Reading the interface between a minibinder and a halobacterial SRPBCC protein

The starting design is a 69-residue minibinder with two helices joined by a loop: SIEYYRRRLRRLQRRFKRVGAILDAAELAYVNGGGGDPRVIAALLAGLDAHNDVLYPVFRTKRIIRRLQ

Its target is an SRPBCC family protein from Halobacteria: MSLPGTIDTTVYRGLRDVLERQPEITTVTYEPDSIVKRSLRATVAADRVRPSTGPADPTLDVEWRFRGDEQFYRIHYADPNTGFNCGYHRDADHPDLGPVHFQYQVPDASDTHHEASSFDPTIPTEILWIALEELFERRIRELLG

The two are predicted to dock like this:
């Protein structure tokens, strides 16, 4: 389901800077391009994520939109080596879990799991920093380890 | 020692709060109709950059503490 709201290119510049500072990330691009800027795509170095699944580099997709003072986002990691994927989503798709949820699909599974989550900050770049720390330092290790 | 890094984290978190307050003010100006003003956009970008400059050592220090436990 598409995220509500519209992009903010100034905020995306800040989000790109967050991604470029991560030790796990090698490149960051706008998708589909630097004019439209629908989302950010980061290439994650396979040998910098624990556990390593290699040889293909995983991806991290970041989409952020605004409607008034509300924000909506997807921060989603996908590992092509195993089919593992997970992410933090603030969308309208799972209202019983609250505004933010964590979702994941473990290797070779057909089903996606969802669990309630939350972030205290409201600043997009701070949320992204926290989410990336949670992904790289906890969630990926726990779900693949 | 782990106490050295916990003390460092507290200092960094105080700096983070100060930078965060500056960013909050810039963000408020931006959403209150300043989004077409190049000066307001520049202040927001500078605030986001300063915020990221302090967040990097915050998270690096948190990683060190976690790995010392």
């Amino acid at each position: 389901m598409s995220l509500p709201g519209t992009i903010d290119t100034t905020v995306y510049r800040g989000l790109r800077d967050v991604l470029e500072r991560q030790p796990e990330i090698t490149t960051v691009t706008y998708e589909p391009d630097s004019i439209v800027k629908r989302s950010l795509r980061a290439t994650v170095a396979a040998d910098r994520v624990r556990p390593s699944t290699g040889p293909a580099d995983p991806t991290l997709d970041v989409e952020w939109r605004f409607r008034g003072d509300e924000q909506f986002y997807r921060i989603h990691y996908a590992d092509p080596n195993t089919g593992f994927n997970c992410g933090y989503h603030r969308d309208a798709d799972h209202p019983d879990l609250g505004p933010v949820h964590f979702q994941y699909q473990v290797p070779d599974a057909s089903d996606t799991h969802h669990e309630a989550s939350s972030f205290d900050p409201t600043i997009p770049t701070e949320i992204l920093w926290i989410a990336l720390e949670e992904l790289f330092e906890r969630r990926i290790r726990e779900l693949l380890g | 020692s782990i106490e050295y890094y916990r003390r460092r984290l507290r200092r960094l978190q105080r700096r983070f709060k100060r930078v965060g307050a500056i960013l909050d003010a810039a963000e408020l100006a931006y959403v209150n109709g300043g989004g077409g003003d190049p000066r307001v956009i520049a202040a927001l970008l500078a605030g986001l950059d300063a915020h990221n400059d302090v967040l990097y050592p915050v998270f690096r220090t948190k990683r060190i503490i976690r790995r010392l436990q």

All structures and binding effects described here are computed predictions, not laboratory measurements.

On the binder's first helix, Phe16, Leu23 and Tyr30 rest against target Glu126, Ile123 and Asp8, respectively. The second helix supplies most of the interface. Its Leu44 and Leu45 cover target Thr10, its Asp49 and Asn52 lie by target Asp17, and its Leu55, Tyr56 and Phe59 gather around target Trp129. Near the end, binder Arg63, Arg66 and Arg67 reach an acidic patch formed by target Glu24, Glu133 and Glu137. Mutations always refer to the binder.

1. Phe59Asp ranks far worse than the starting design. The phenyl ring lies against target Trp129, Ile130 and Glu133, and the mutant has no reliable placement. Aspartate probably both removes nonpolar contact and brings a negative charge to an acidic surface.

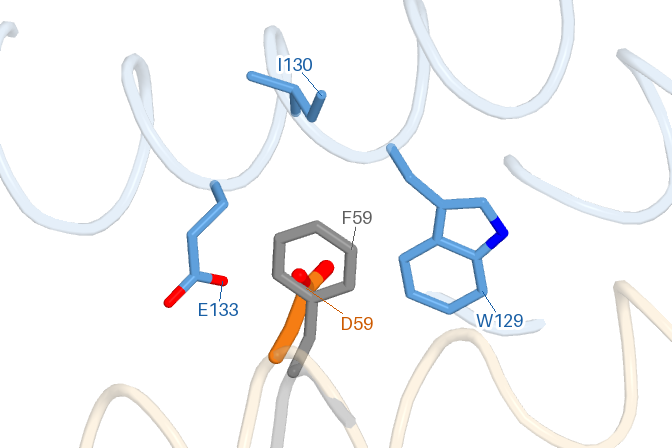
Phe59Asp, overlaid on the earlier pose, with the old side chain gray, the new one orange and target Trp129, Ile130 and Glu133 blue. Throughout, dashed lines are the polar contacts of just the one model drawn; the discussion ignores those that don't recur across predictions.

2. Phe16Leu + Tyr30Phe + Leu48Phe comes out behind in the prediction. Originally, Phe16 touches target Glu126, Tyr30 hydrogen-bonds to target Asp8, and Leu48 grazes target Thr10 and Thr125. Losing the tyrosine hydroxyl may matter, but the mutant's pose is uncertain and the three effects cannot be separated.

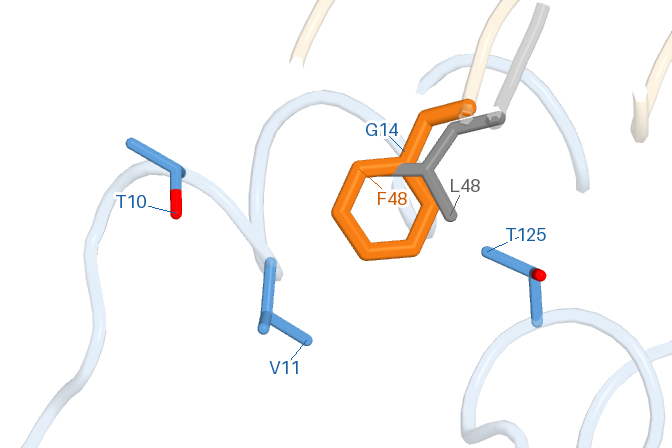
Leu48Phe beside target Thr10, Val11, Gly14 and Thr125.

3. Asp49Gly ranks far better and becomes the running best. The aspartate sits close to the like charge of target Asp17, whereas glycine only brushes target Asp17 and Arg21. Relief of repulsion probably outweighs the loss of binder Asn52's hydrogen bond to the target Gly14 backbone.

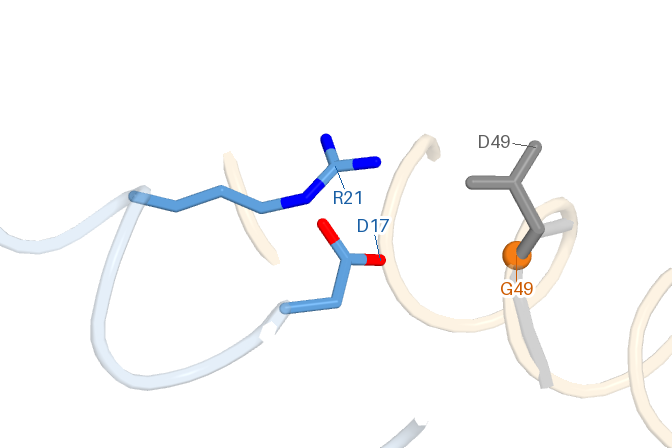
Asp49Gly with target Asp17 and Arg21.

4. Phe16Leu + Phe59Tyr + Arg63Lys is predicted to be very damaging. It alters two aromatic contacts and an arginine that bridges target Glu24, Glu133 and Glu137. Lysine may span those carboxylates less well, though no dependable pose is available to show this.

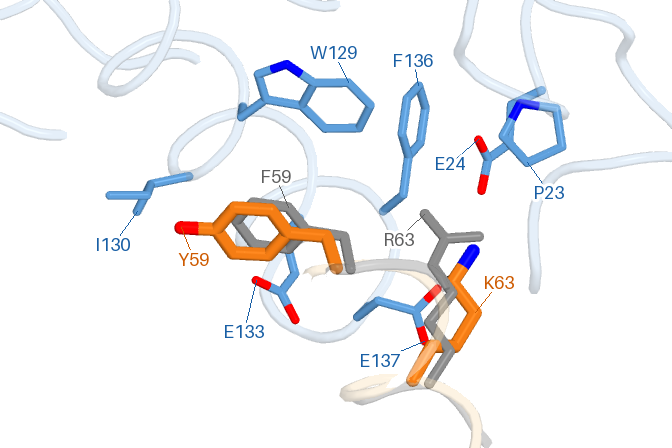
Arg63Lys and Phe59Tyr near target Glu24, Trp129, Glu133 and Glu137.

5. With Tyr30Gln + Leu44His + Asn52Asp, predicted affinity is much lower. In the running best, Tyr30 and Leu44 cover target Thr10, while Asn52 hydrogen-bonds to target Asp17 and Trp129. The mutant cannot be placed with confidence; weaker packing and an added acid are both possible causes.

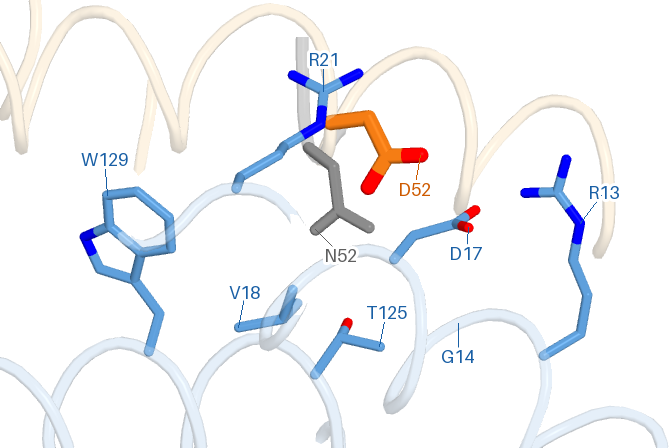
Asn52Asp among target Gly14, Asp17, Arg21 and Trp129.

6. Glu27Tyr comes out far ahead in the prediction and is carried forward. Glutamate hardly reaches target Ile123, but tyrosine settles against both it and target Pro124. An aromatic ring plausibly suits this nonpolar patch better than a carboxylate does. Binder Leu48 also gains contact with target Thr125, while binder Leu55 leaves target Glu126.

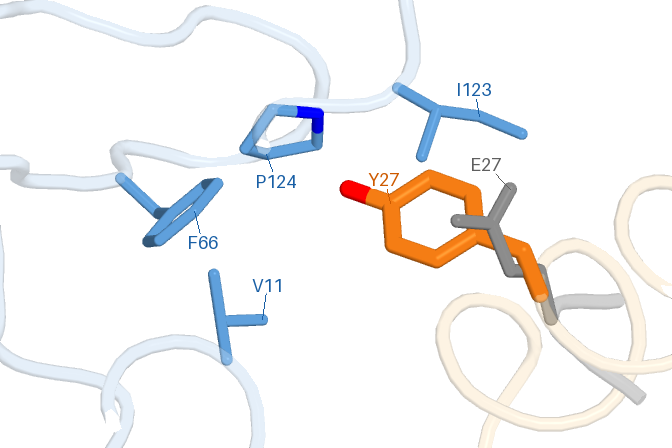
Glu27Tyr with target Val11, Phe66, Ile123 and Pro124.

7. Asn52Glu + Leu55Phe + Arg67Tyr ranks far worse. The replaced residues provide hydrogen bonds to target Asp17 and Trp129, packing against that tryptophan, and a salt bridge to target Glu137. Tyrosine cannot keep the bridge, but without a trustworthy pose the cause remains open.

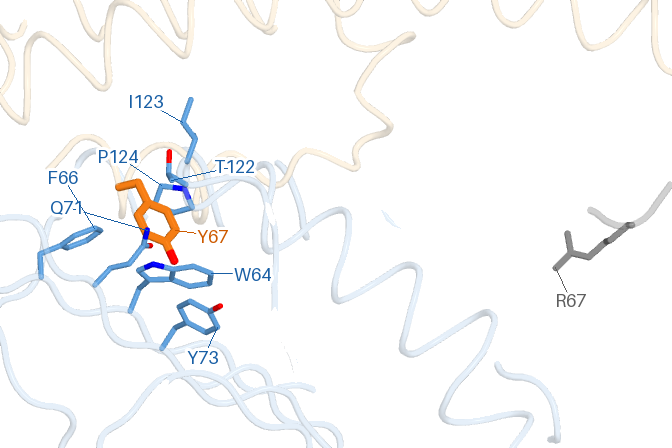
Arg67Tyr, overlaid on the earlier pose, with target residues including Phe66, Gln71 and Ile123.

8. Tyr56Ala is predicted to be advantageous and joins the running best. Alanine still touches target Trp129, so the large ring appears dispensable. Binder Arg63 loses its packing against target Glu133, and the contacts do not explain the gain.

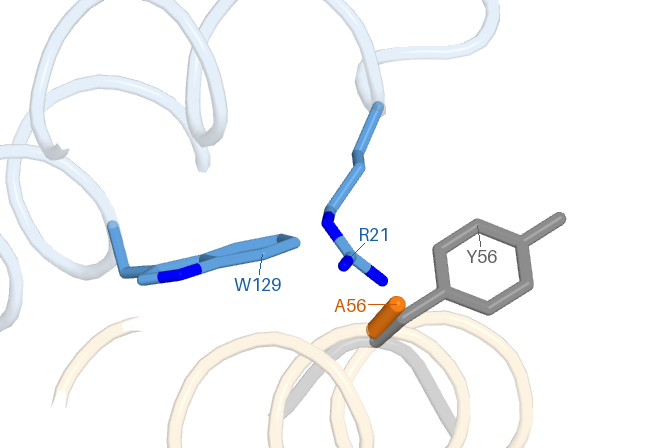
Tyr56Ala beside target Arg21 and Trp129.

9. Leu55Trp lowers predicted affinity. Leucine touches target Trp129, and the indole adds target Glu126 and Ile130. However, binder Phe59 loses target Ile130, and binder Arg63 loses its salt bridge to target Glu133. The bulkier residue seems to gain contacts at its neighbours' expense.

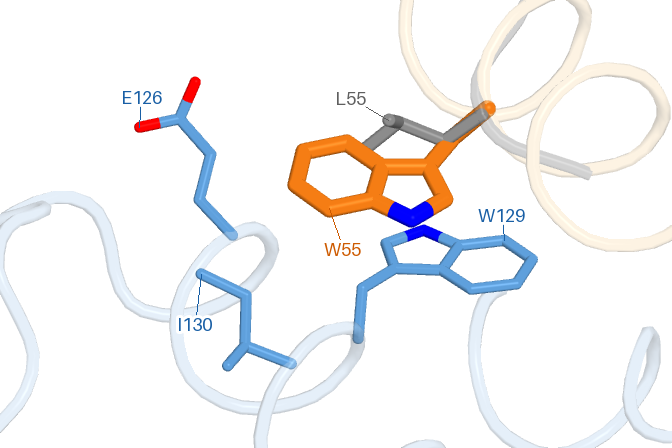
Leu55Trp with target Glu126, Trp129 and Ile130.

10. Leu23Val + Asp24Leu + Gly35Arg ranks better, and all three mutations are kept. Val23 retains contact with target Ile123, while Leu24 covers target Thr122 and Ile123 where aspartate scarcely touched. From the loop, where glycine had no steady partner, Arg35 forms a salt bridge with target Asp8 and a hydrogen bond to the target Gly68 backbone. Binder Tyr27 and Tyr30 also gain hydrogen bonds to target Gln71 and Thr10, respectively. Both packing and charge pairing may contribute.

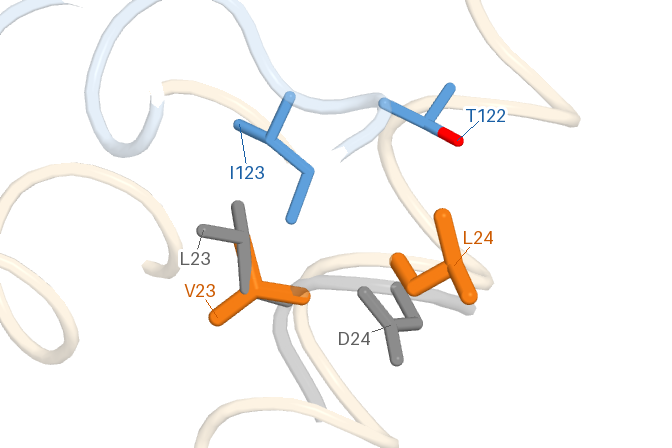
Asp24Leu and Leu23Val beside target Thr122 and Ile123.

11. Phe16Tyr + Leu24Met + Phe59Trp ranks about the same and is not kept. Tyr16 adds a hydrogen bond to target Glu126, Met24 holds target Ile123 but loses Thr122, and Trp59 keeps the phenylalanine's partners. Small gains and losses may cancel.

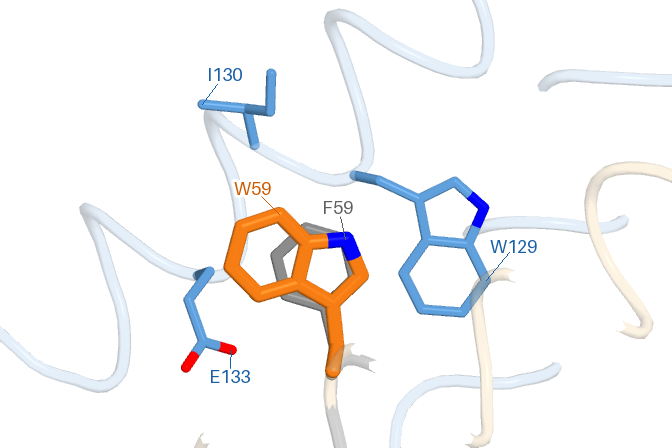
Phe59Trp with target Trp129, Ile130 and Glu133.

12. Phe59Tyr alone is predicted to be tolerated, leaving the running best unchanged. Either ring lies against target Trp129, Ile130 and Glu133, suggesting that the aromatic face is what counts. This shifts suspicion in mutant 4 toward the other two mutations, although the background has since changed.

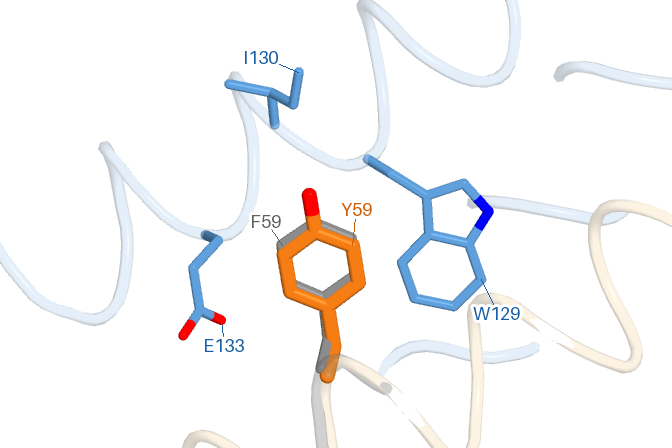
Phe59Tyr with target Trp129, Ile130 and Glu133.

13. Phe16Tyr + Leu48Tyr + Ala56Phe comes out level in the prediction and is set aside. Tyr16 again hydrogen-bonds to target Glu126, Tyr48 extends from target Thr125 to Val11 and Gly14, and Phe56 touches target Trp129 as alanine does. Together, the larger side chains bring no net benefit.

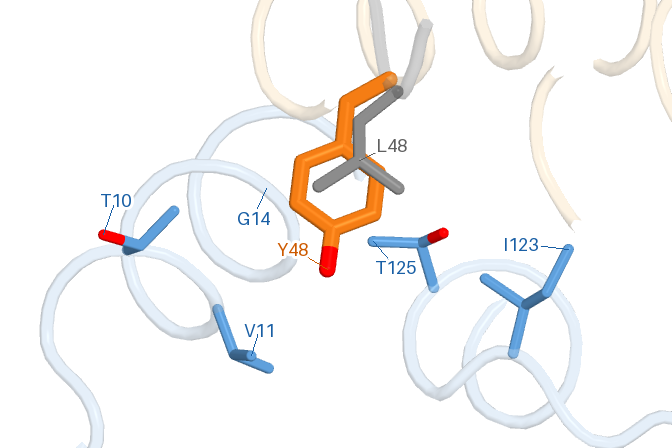
Leu48Tyr among target Thr10, Val11, Gly14, Ile123 and Thr125.

14. Val31Arg leaves predicted affinity about the same, so valine stays. This first-helix position trades contact with target Asp69 for a salt bridge to target Asp8, packing against target Phe66 and a hydrogen bond to the target Gly68 backbone. Binder Arg35 loses its own bond to that backbone, so the arginines may be duplicating one role.

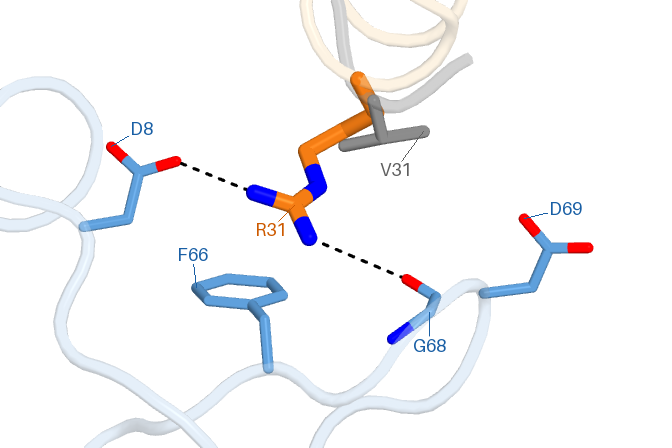
Val31Arg near target Asp8, Phe66, Gly68 and Asp69.

15. Leu44Phe is predicted to be neutral and is not carried forward. Leucine by now only skims target Thr10, while phenylalanine rests against target Thr10 and Val11. The contacts do not explain why this extra packing earns nothing.

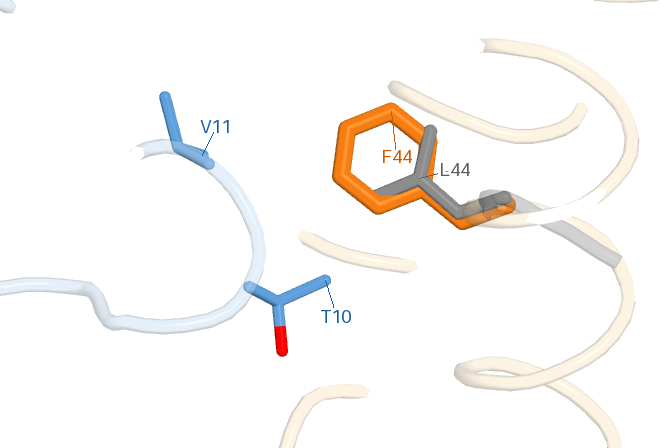
Leu44Phe beside target Thr10 and Val11.

16. Asn52Ile + Ala56Ile + Arg63Lys falls far behind in the prediction. The isoleucines touch more of the target, but Ile52 cannot make asparagine's hydrogen bonds to target Asp17 and Trp129. Lys63 keeps the salt bridge to target Glu137 while losing those to Glu24 and Glu133. The missing polar interactions are a likely cause, though no mutation is isolated.

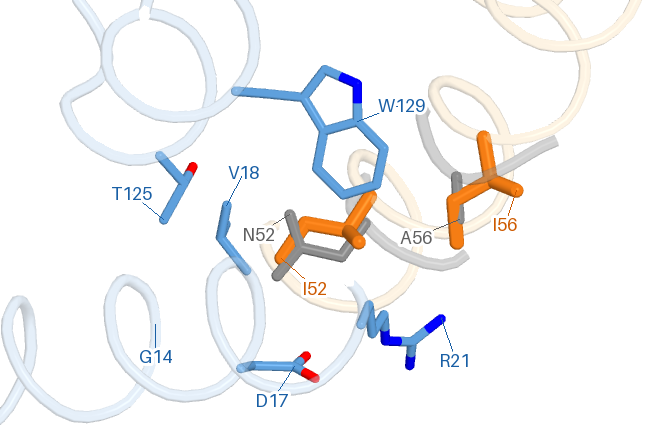
Asn52Ile and Ala56Ile near target Asp17, Val18, Arg21 and Trp129.

17. Asn52Glu ranks level with the running best, which keeps asparagine. Glutamate gives up the hydrogen bonds and approaches the negative charge of target Asp17, but it forms a salt bridge with target Arg21 and packs more widely, which may compensate. It therefore seems unlikely to explain mutant 7 by itself.

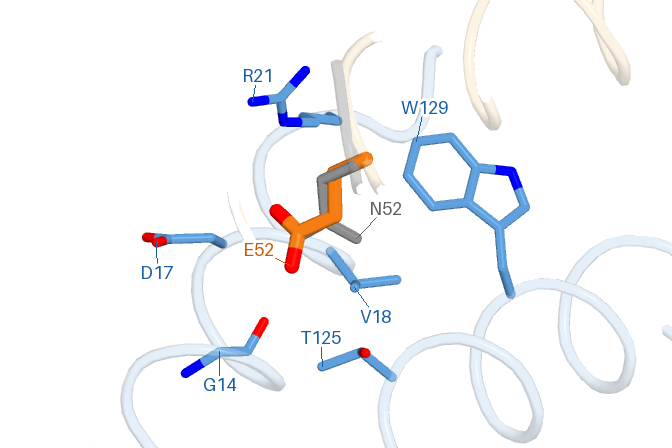
Asn52Glu among target Asp17, Val18, Arg21 and Trp129.

18. Gly20Leu + His51Phe + Ala56Ser is predicted to be severely damaging. Beforehand, Gly20 on the first helix lies just within reach of target Ile123, while His51 and Ala56 on the second touch target Glu126 and Trp129. The mutant has no convincing pose, so crowding at position 20 or loss of a polar partner for the glutamate remains conjecture.

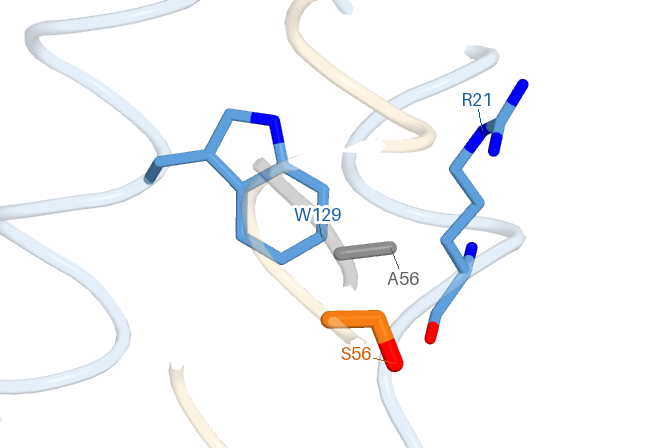
Ala56Ser, overlaid on the earlier pose, with target Arg21 and Trp129.

19. Asn52Tyr ranks worse. Tyrosine packs broadly and hydrogen-bonds to the target Gly14 backbone, but it drops the bonds to target Asp17 and Trp129 without gaining glutamate's salt bridge. Binder Tyr27, Val31 and Arg35 also lose contacts, suggesting that the ring shifts how the binder sits.

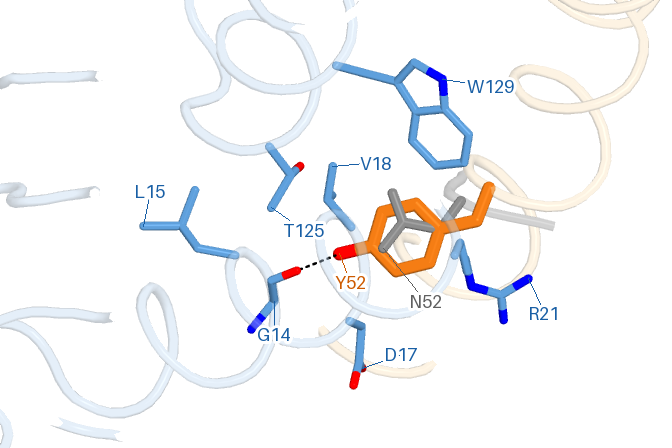
Asn52Tyr among target Gly14, Asp17, Val18, Arg21 and Trp129.

The best design overall is mutant 10, which carries Leu23Val + Asp24Leu + Glu27Tyr + Gly35Arg + Asp49Gly + Tyr56Ala. It ranks far better than the start and has a confidently predicted interface. Its sequence is: SIEYYRRRLRRLQRRFKRVGAIVLAAYLAYVNGGRGDPRVIAALLAGLGAHNDVLAPVFRTKRIIRRLQ

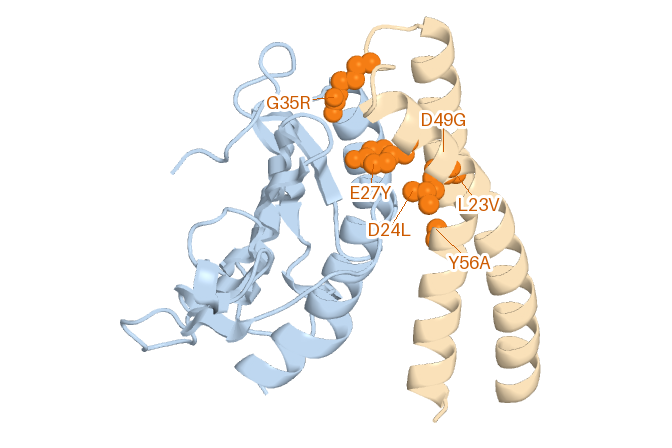
The whole final complex, with the target pale blue, the binder pale orange and side chains that differ from the start as orange spheres.

Against this target, the predictions favor nonpolar cover for target Thr122, Ile123 and Pro124. The clearest case is binder Tyr27, with Val23, Leu24 and the loop's Arg35, which pairs with target Asp8, supported only as a group. Around target Trp129, they favor an aromatic residue at binder position 59, leucine over tryptophan at 55, and alanine over tyrosine at 56. Binder position 52 suits asparagine or glutamate, each of which finds a polar side-chain partner. Arginines at binder positions 63, 66 and 67 match the acidic patch, although none is tested alone.

The predictions disfavor acidic residues at binder positions 27, 49 and 59, where they face nonpolar or negatively charged surface, and large rings at 52 and 55 that disturb other contacts. Added contacts at 31, 44 and 48 bring no evident gain, so a new contact is best judged alongside what happens to the rest of the interface.